# Minibinder design against a Rid family hydrolase

The target is a Rid family hydrolase from Actinomycetes.

Target sequence: MPTHPSVPGYLGESVFDTFAFAQTVVVGDTVHLSGMTPLRGEVDALELVCPGDLRGQTEFELDVLKRSLEEVGARLADVVSVTVYTTDIDALTEHADLFRAYFGSAAPAATWVQVSRLLHPGQLIEITAIAVRR

Starting binder sequence: RTPEEALRDFLRQFGQPEASVELAVEILREAEREFADASIEELKAERERTHALLAGSPGLSPAERQRAKLKIAALSILIAAKKRAQQ

In silico complex, binder last:
Amino acid sequence: MPTHPSVPGYLGESVFDTFAFAQTVVVGDTVHLSGMTPLRGEVDALELVCPGDLRGQTEFELDVLKRSLEEVGARLADVVSVTVYTTDIDALTEHADLFRAYFGSAAPAATWVQVSRLLHPGQLIEITAIAVRR
Amino acid sequence: RTPEEALRDFLRQFGQPEASVELAVEILREAEREFADASIEELKAERERTHALLAGSPGLSPAERQRAKLKIAALSILIAAKKRAQQ
Repeated sequence: MPTHPSVPGYLGESVFDTFAFAQTVVVGDTVHLSGMTPLRGEVDALELVCPGDLRGQTEFELDVLKRSLEEVGARLADVVSVTVYTTDIDALTEHADLFRAYFGSAAPAATWVQVSRLLHPGQLIEITAIAVRR
Repeated sequence: RTPEEALRDFLRQFGQPEASVELAVEILREAEREFADASIEELKAERERTHALLAGSPGLSPAERQRAKLKIAALSILIAAKKRAQQ
């Protein structure tokens, strides 16, 4: 399966190699993205972005989504499905304007769910997506 | 910062218990000795072998699995340290 590297300002190669996953996987015109996290850097200098700031973490992850799609010739308008995992669903609903700002009139199919925890203790949100290049 | 400090910080960020952090440091020290003269490519090959061990060995004990996972993290730290030394 063709895999694609991360984008600048996001997780470094060492993180993908340590956890054995890829940022994107392209199968035909379908683009599968790993869940975006509010982390950046290499394993020896890994940083949580916007600690305690759900809106900031959401914005960071949506920006990584946009840039990751661009690396494979796709756009946000090509996103057909998103799944959003958060530790605080009530707080997330107050930031729905960010999703509208990024997706505009090309709203994807969406699932939002609250979970007990995400992999990093300071992570408040994880966004995964599927896009179809057109 | 030292490889040891970086490994402790990495594992603590993900909430690993202190016993696991100390075991990982022991594994790092063993790897530093065993791979003292290894290239980045040799270290990457060893990390890949360790991933394959986890994937291909359903009979590993929990302790053996934990040790392999911590070794992967330790090797990743050594690779990062060697890359920084080459800058």

All structures and binding effects described here are computed, and none has been measured.

## 1. Methionine in place of Ile77

Carrying methionine in place of Ile77, the binder is predicted to attach more firmly, and this variant becomes the incumbent, the best design so far. Both side chains lie in helix 4 against the target's Val43 and Asp44, but flexible methionine may fit them better. The binder's His51 and Ser76 also gain contacts with target Thr18.

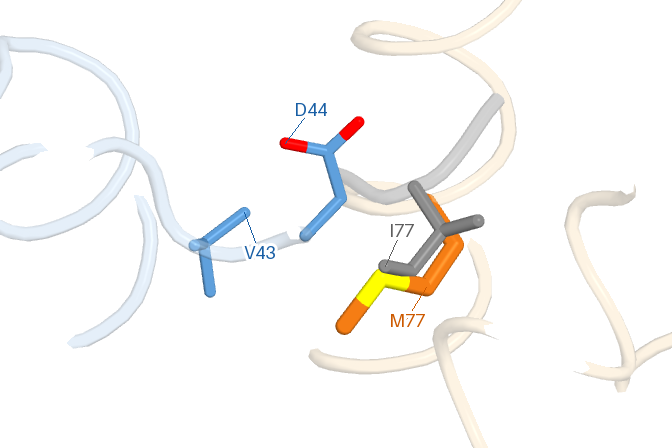
Methionine (orange) in place of Ile77 (gray), with the target's Val43 and Asp44 (blue). Here and below, any dashes link polar atoms that lie close in one sampled model; the text counts only contacts that most of the models share.

## 2. Glutamate in place of Ala19

With glutamate in place of the binder's Ala19, the variant is modelled to bind about as well as the incumbent, which stays. Neither residue at this helix 2 position makes steady contact with the target.

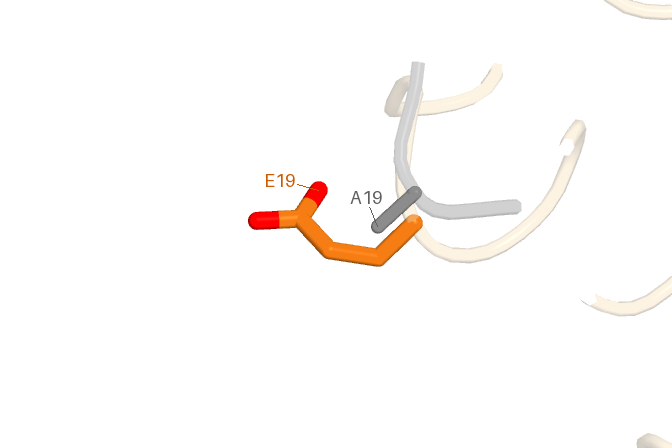
Glutamate in place of Ala19, with no target residue close enough to draw.

## 3. Threonine in place of Arg47

With threonine in place of Arg47, the predicted interaction loses strength. Arginine reaches from helix 3 to lie against target Asp17 and form a salt bridge, whereas short, neutral threonine makes no lasting contact. A new bridge between binder Lys44 and target Glu13 apparently does not compensate.

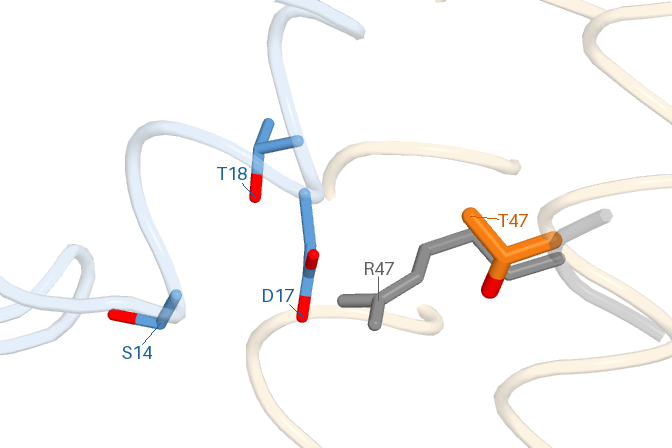
Threonine in place of Arg47, with target Ser14, Asp17 and Thr18.

## 4. Tryptophan in place of Phe14

The variant with tryptophan in place of Phe14 loses predicted affinity. In helix 1, phenylalanine rests against the target's Leu46, Leu119 and His120. Tryptophan keeps these neighbours and adds Phe19 and Leu39, so lost contacts cannot explain the result. The larger ring may fit awkwardly.

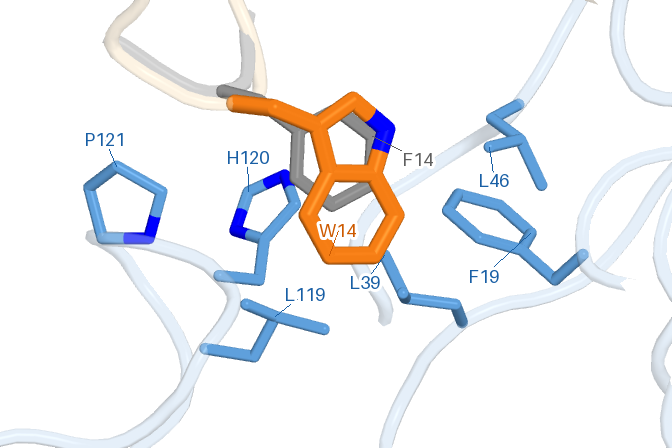
Tryptophan in place of Phe14, with target Phe19, Leu39, Leu46, Leu119, His120 and Pro121.

## 5. Tryptophan in place of Gly15

The sequence containing tryptophan in place of Gly15 is expected to bind more loosely. The loop glycine only grazes target Pro121, while tryptophan lies against Arg117, His120 and Pro121 and hydrogen-bonds to the backbone of Leu118 and Leu119. However, binder Gln13 loses its backbone hydrogen bond to target Leu46 and its packing with Leu46 and His120, which may outweigh the gains.

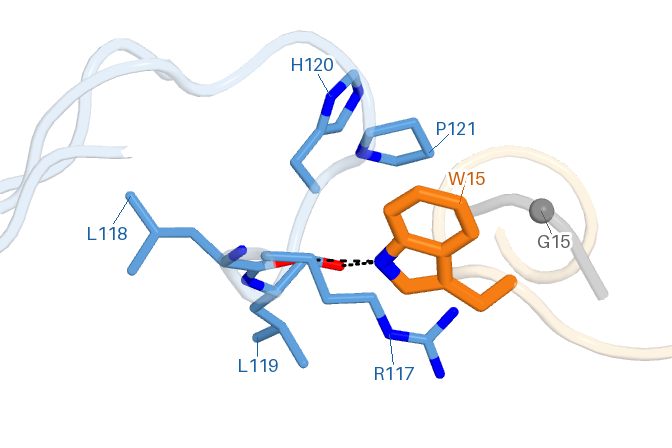
Tryptophan in place of Gly15, with the target's loop from Arg117 to Pro121.

## 6. Glutamate in place of Lys83

Glutamate in place of Lys83 essentially leaves predicted binding as it is, and is not retained. This helix 4 lysine forms a salt bridge with target Glu13 in the starting design but hardly reaches it in the incumbent. Glutamate has no steady partner, so reversing the charge seems to cost little.

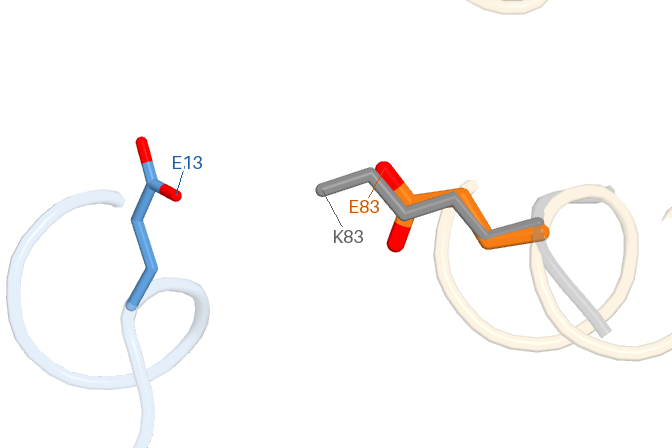
Glutamate in place of Lys83, with target Glu13.

## 7. Leucine in place of Ile72

Carrying leucine in place of Ile72, the binder is predicted to attach less firmly. Isoleucine in helix 4 sits against target Thr18, a contact that leucine, branching farther from the backbone, fails to hold. The binder's Arg47 and His51 also lose contacts with target Asp17, and Gln13 with Leu46, although binder Lys44 gains a salt bridge to Asp17. Shape appears to matter even between isomers.

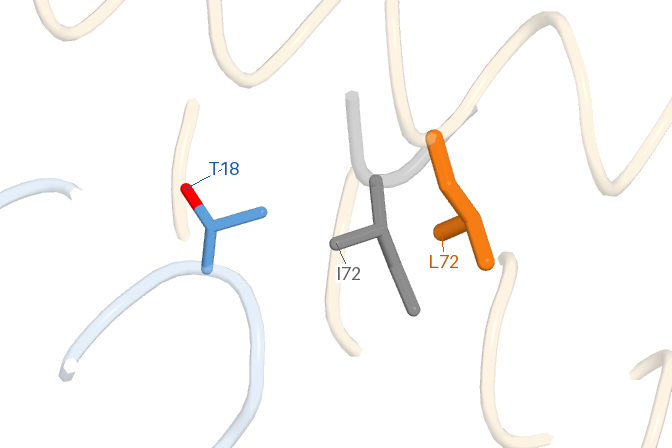
Leucine in place of Ile72, with target Thr18.

## 8. Isoleucine in place of Ala73

With isoleucine in place of Ala73, the variant is modelled as a better binder and becomes the incumbent. Alanine has no steady target contact, whereas isoleucine extends from helix 4 to the target's Phe19, probably burying more of that hydrophobic ring. Binder Arg47 gains packing with target Thr18 but loses its salt bridge to Asp17, and His51 releases Asp17 and Ala20. That bridge therefore seems dispensable.

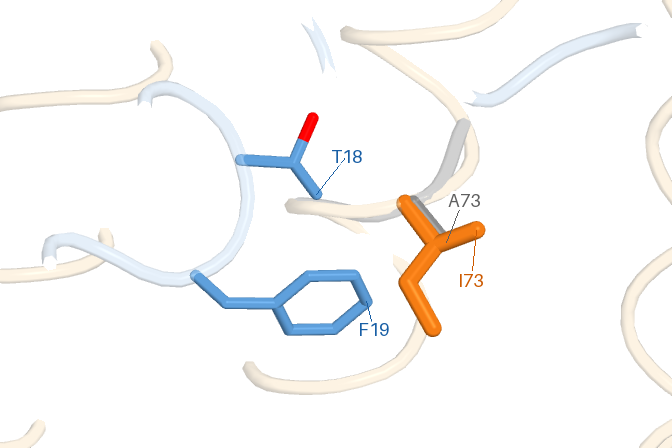
Isoleucine in place of Ala73, with target Thr18 and Phe19.

## 9. Valine in place of Phe10

With valine in place of Phe10, the computed interaction weakens. Phenylalanine projects from helix 1 into a hydrophobic patch formed by the target's Phe19, Val43 and Leu46. Valine meets only Asp44 and is probably too short for the patch. Binder Phe14 gains contact with target Leu39, while Arg47 leaves Thr18.

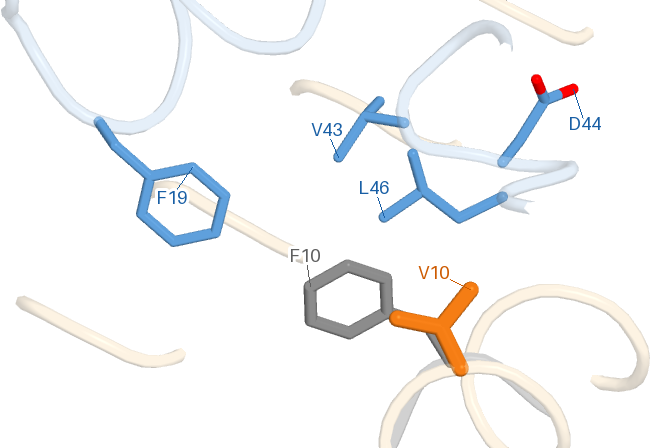
Valine in place of Phe10, with target Phe19, Val43, Asp44 and Leu46.

## 10. Asparagine in place of Ser57

The variant with asparagine in place of Ser57 roughly keeps its predicted affinity, and the incumbent stands. Both are small polar residues, and neither engages the target steadily from this binder loop.

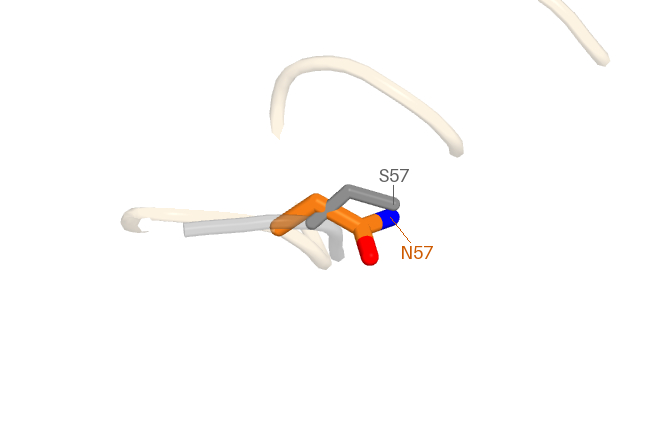
Asparagine in place of Ser57, with no target residue near enough to show.

## 11. Aspartate in place of Ile72

The sequence containing aspartate in place of Ile72 is expected to bind far more loosely. Aspartate only brushes target Thr18, trading hydrophobic packing for a charge that is probably costly near the target's acidic Asp17. Binder Arg47 regains its salt bridge to Asp17 but loses its packing there and on Thr18, and His51 loses its hydrogen bond to the Thr18 backbone.

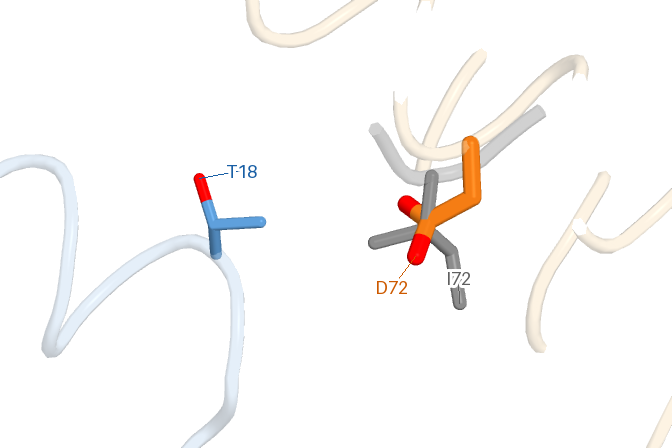
Aspartate in place of Ile72, with target Thr18.

## 12. Phenylalanine in place of Ala80

Phenylalanine in place of Ala80 reduces predicted binding. Alanine in helix 4 contacts only target Asp44, and phenylalanine adds Ser14 and Glu42. The contacts alone do not explain the loss, though a rigid ring may sit poorly among these polar residues.

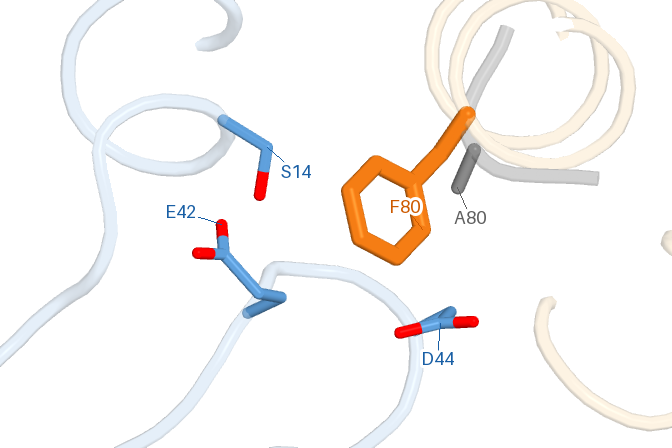
Phenylalanine in place of Ala80, with target Ser14, Glu42 and Asp44.

## 13. Tyrosine in place of Gln13

Carrying tyrosine in place of Gln13, the binder is predicted to attach far less firmly. The helix 1 glutamine hydrogen-bonds to the target's Leu46 backbone and to His120. Tyrosine lies against Leu46, Glu47, Leu48 and His120, bonding instead to the Leu48 backbone and, through a backbone hydrogen bond, to His120. Binder Phe14 and His51 gain contacts too. Glutamine's particular hydrogen bonds may be worth more than all this added contact.

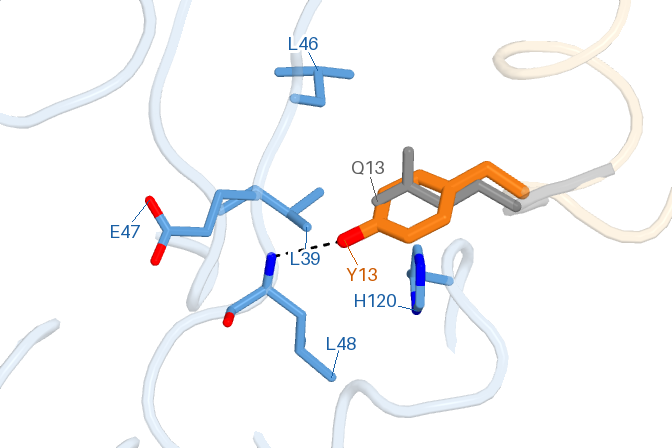
Tyrosine in place of Gln13, with target Leu39, Leu46, Glu47, Leu48 and His120.

## 14. Isoleucine in place of Phe14

With isoleucine in place of Phe14, the variant is modelled as a worse binder than the incumbent. Isoleucine gives up the ring's packing with target Leu46, Leu119 and His120, and merely skims Arg117, Leu119 and Pro121. Binder Gln13 also loses its hydrogen bond to His120, and Arg47 its contact with Thr18. Taken with round 4, this suggests a site sized for phenylalanine.

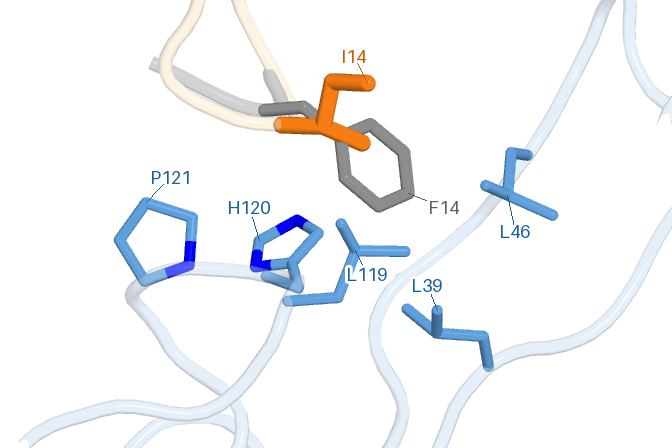
Isoleucine in place of Phe14, with target Leu39, Leu46, Leu119, His120 and Pro121.

## 15. Methionine in place of Ala80

With methionine in place of Ala80, the predicted interaction gains strength, and the variant becomes the incumbent. Methionine adds the target's Ser14 and Glu42 to alanine's contact with Asp44. Phenylalanine reaches the same residues in round 12, so the difference probably lies in how a slender, flexible chain settles between them.

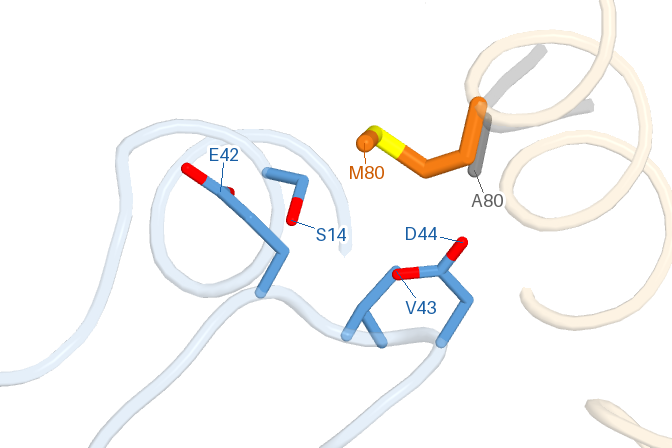
Methionine in place of Ala80, with target Ser14, Glu42, Val43 and Asp44.

## 16. Methionine in place of Phe10

The variant with methionine in place of Phe10 keeps about the same predicted affinity and is not carried forward. Methionine holds target Phe19 but loses Val43 and Leu46. Since valine misses Phe19 and fares worse, reaching that ring may be this position's main job.

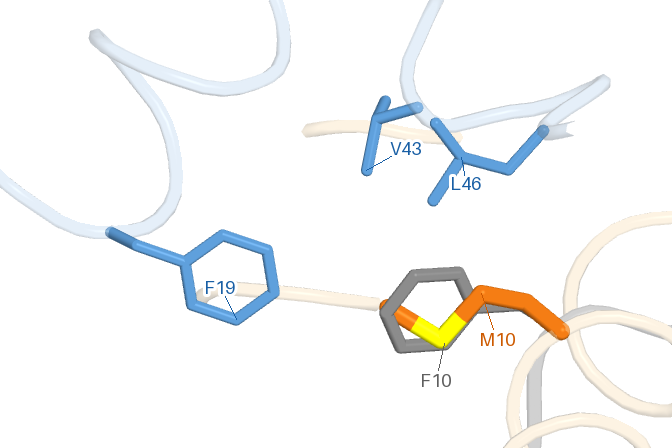
Methionine in place of Phe10, with target Phe19, Val43 and Leu46.

## 17. Lysine in place of Met77

The sequence containing lysine in place of Met77 is expected to bind far more loosely. Lysine stays against target Asp44 without forming a salt bridge, and loses Val43, which both isoleucine and methionine contact. A partly buried, unpaired charge is a plausible cause.

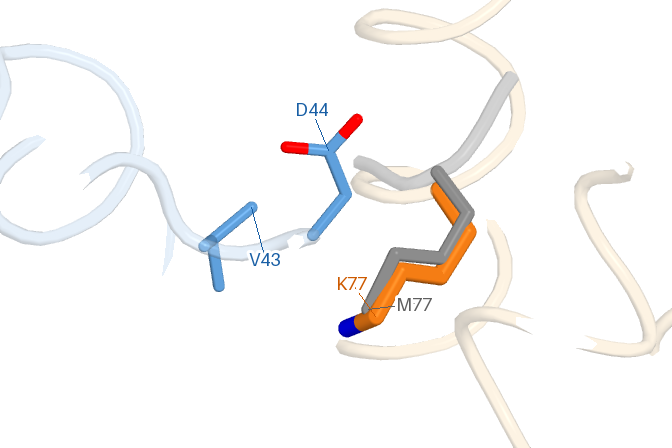
Lysine in place of Met77, with target Val43 and Asp44.

## The final design

The best design is that of round 15, predicted to bind far better than the start, with a confidently modelled interface. It carries three substitutions in helix 4: methionine in place of Ile77, isoleucine in place of Ala73 and methionine in place of Ala80.

Final binder sequence: RTPEEALRDFLRQFGQPEASVELAVEILREAEREFADASIEELKAERERTHALLAGSPGLSPAERQRAKLKIIALSMLIMAKKRAQQ

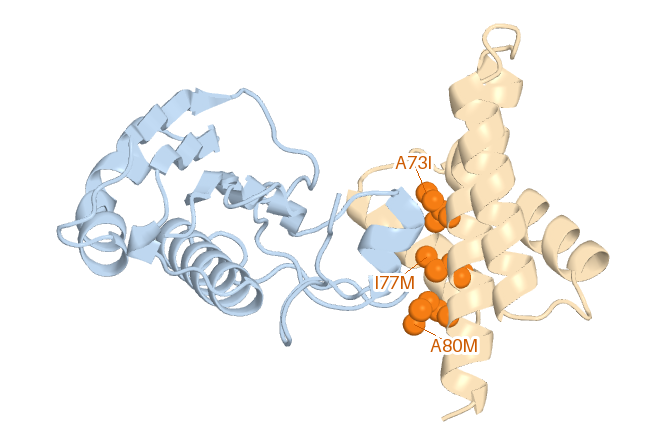
The final complex, with the target pale blue, the binder pale orange and the substituted side chains as orange spheres.

## What this target wants from a binder

The predictions favor well-fitted hydrophobic side chains along helix 4: isoleucine at 72 against target Thr18, isoleucine at 73 against Phe19, and methionines at 77 and 80 beside Asp44, reaching Val43 and Ser14 respectively.

In helix 1, they favor phenylalanine or methionine at 10 to reach target Phe19, glutamine at 13 to hydrogen-bond with Leu46 and His120, and phenylalanine at 14 against Leu46, Leu119 and His120. In helix 3, arginine at 47 is preferred to threonine beside target Asp17. Binder Arg84 forms a salt bridge with target Asp44, though its value is untested.

The predictions disfavor charge at binder positions 72 and 77, leucine at 72, valine at 10, isoleucine at 14, and bulkier aromatics at 13, 14, 15 and 80, even when these add contacts. Positions 19, 57 and 83 tolerate the substitutions tried.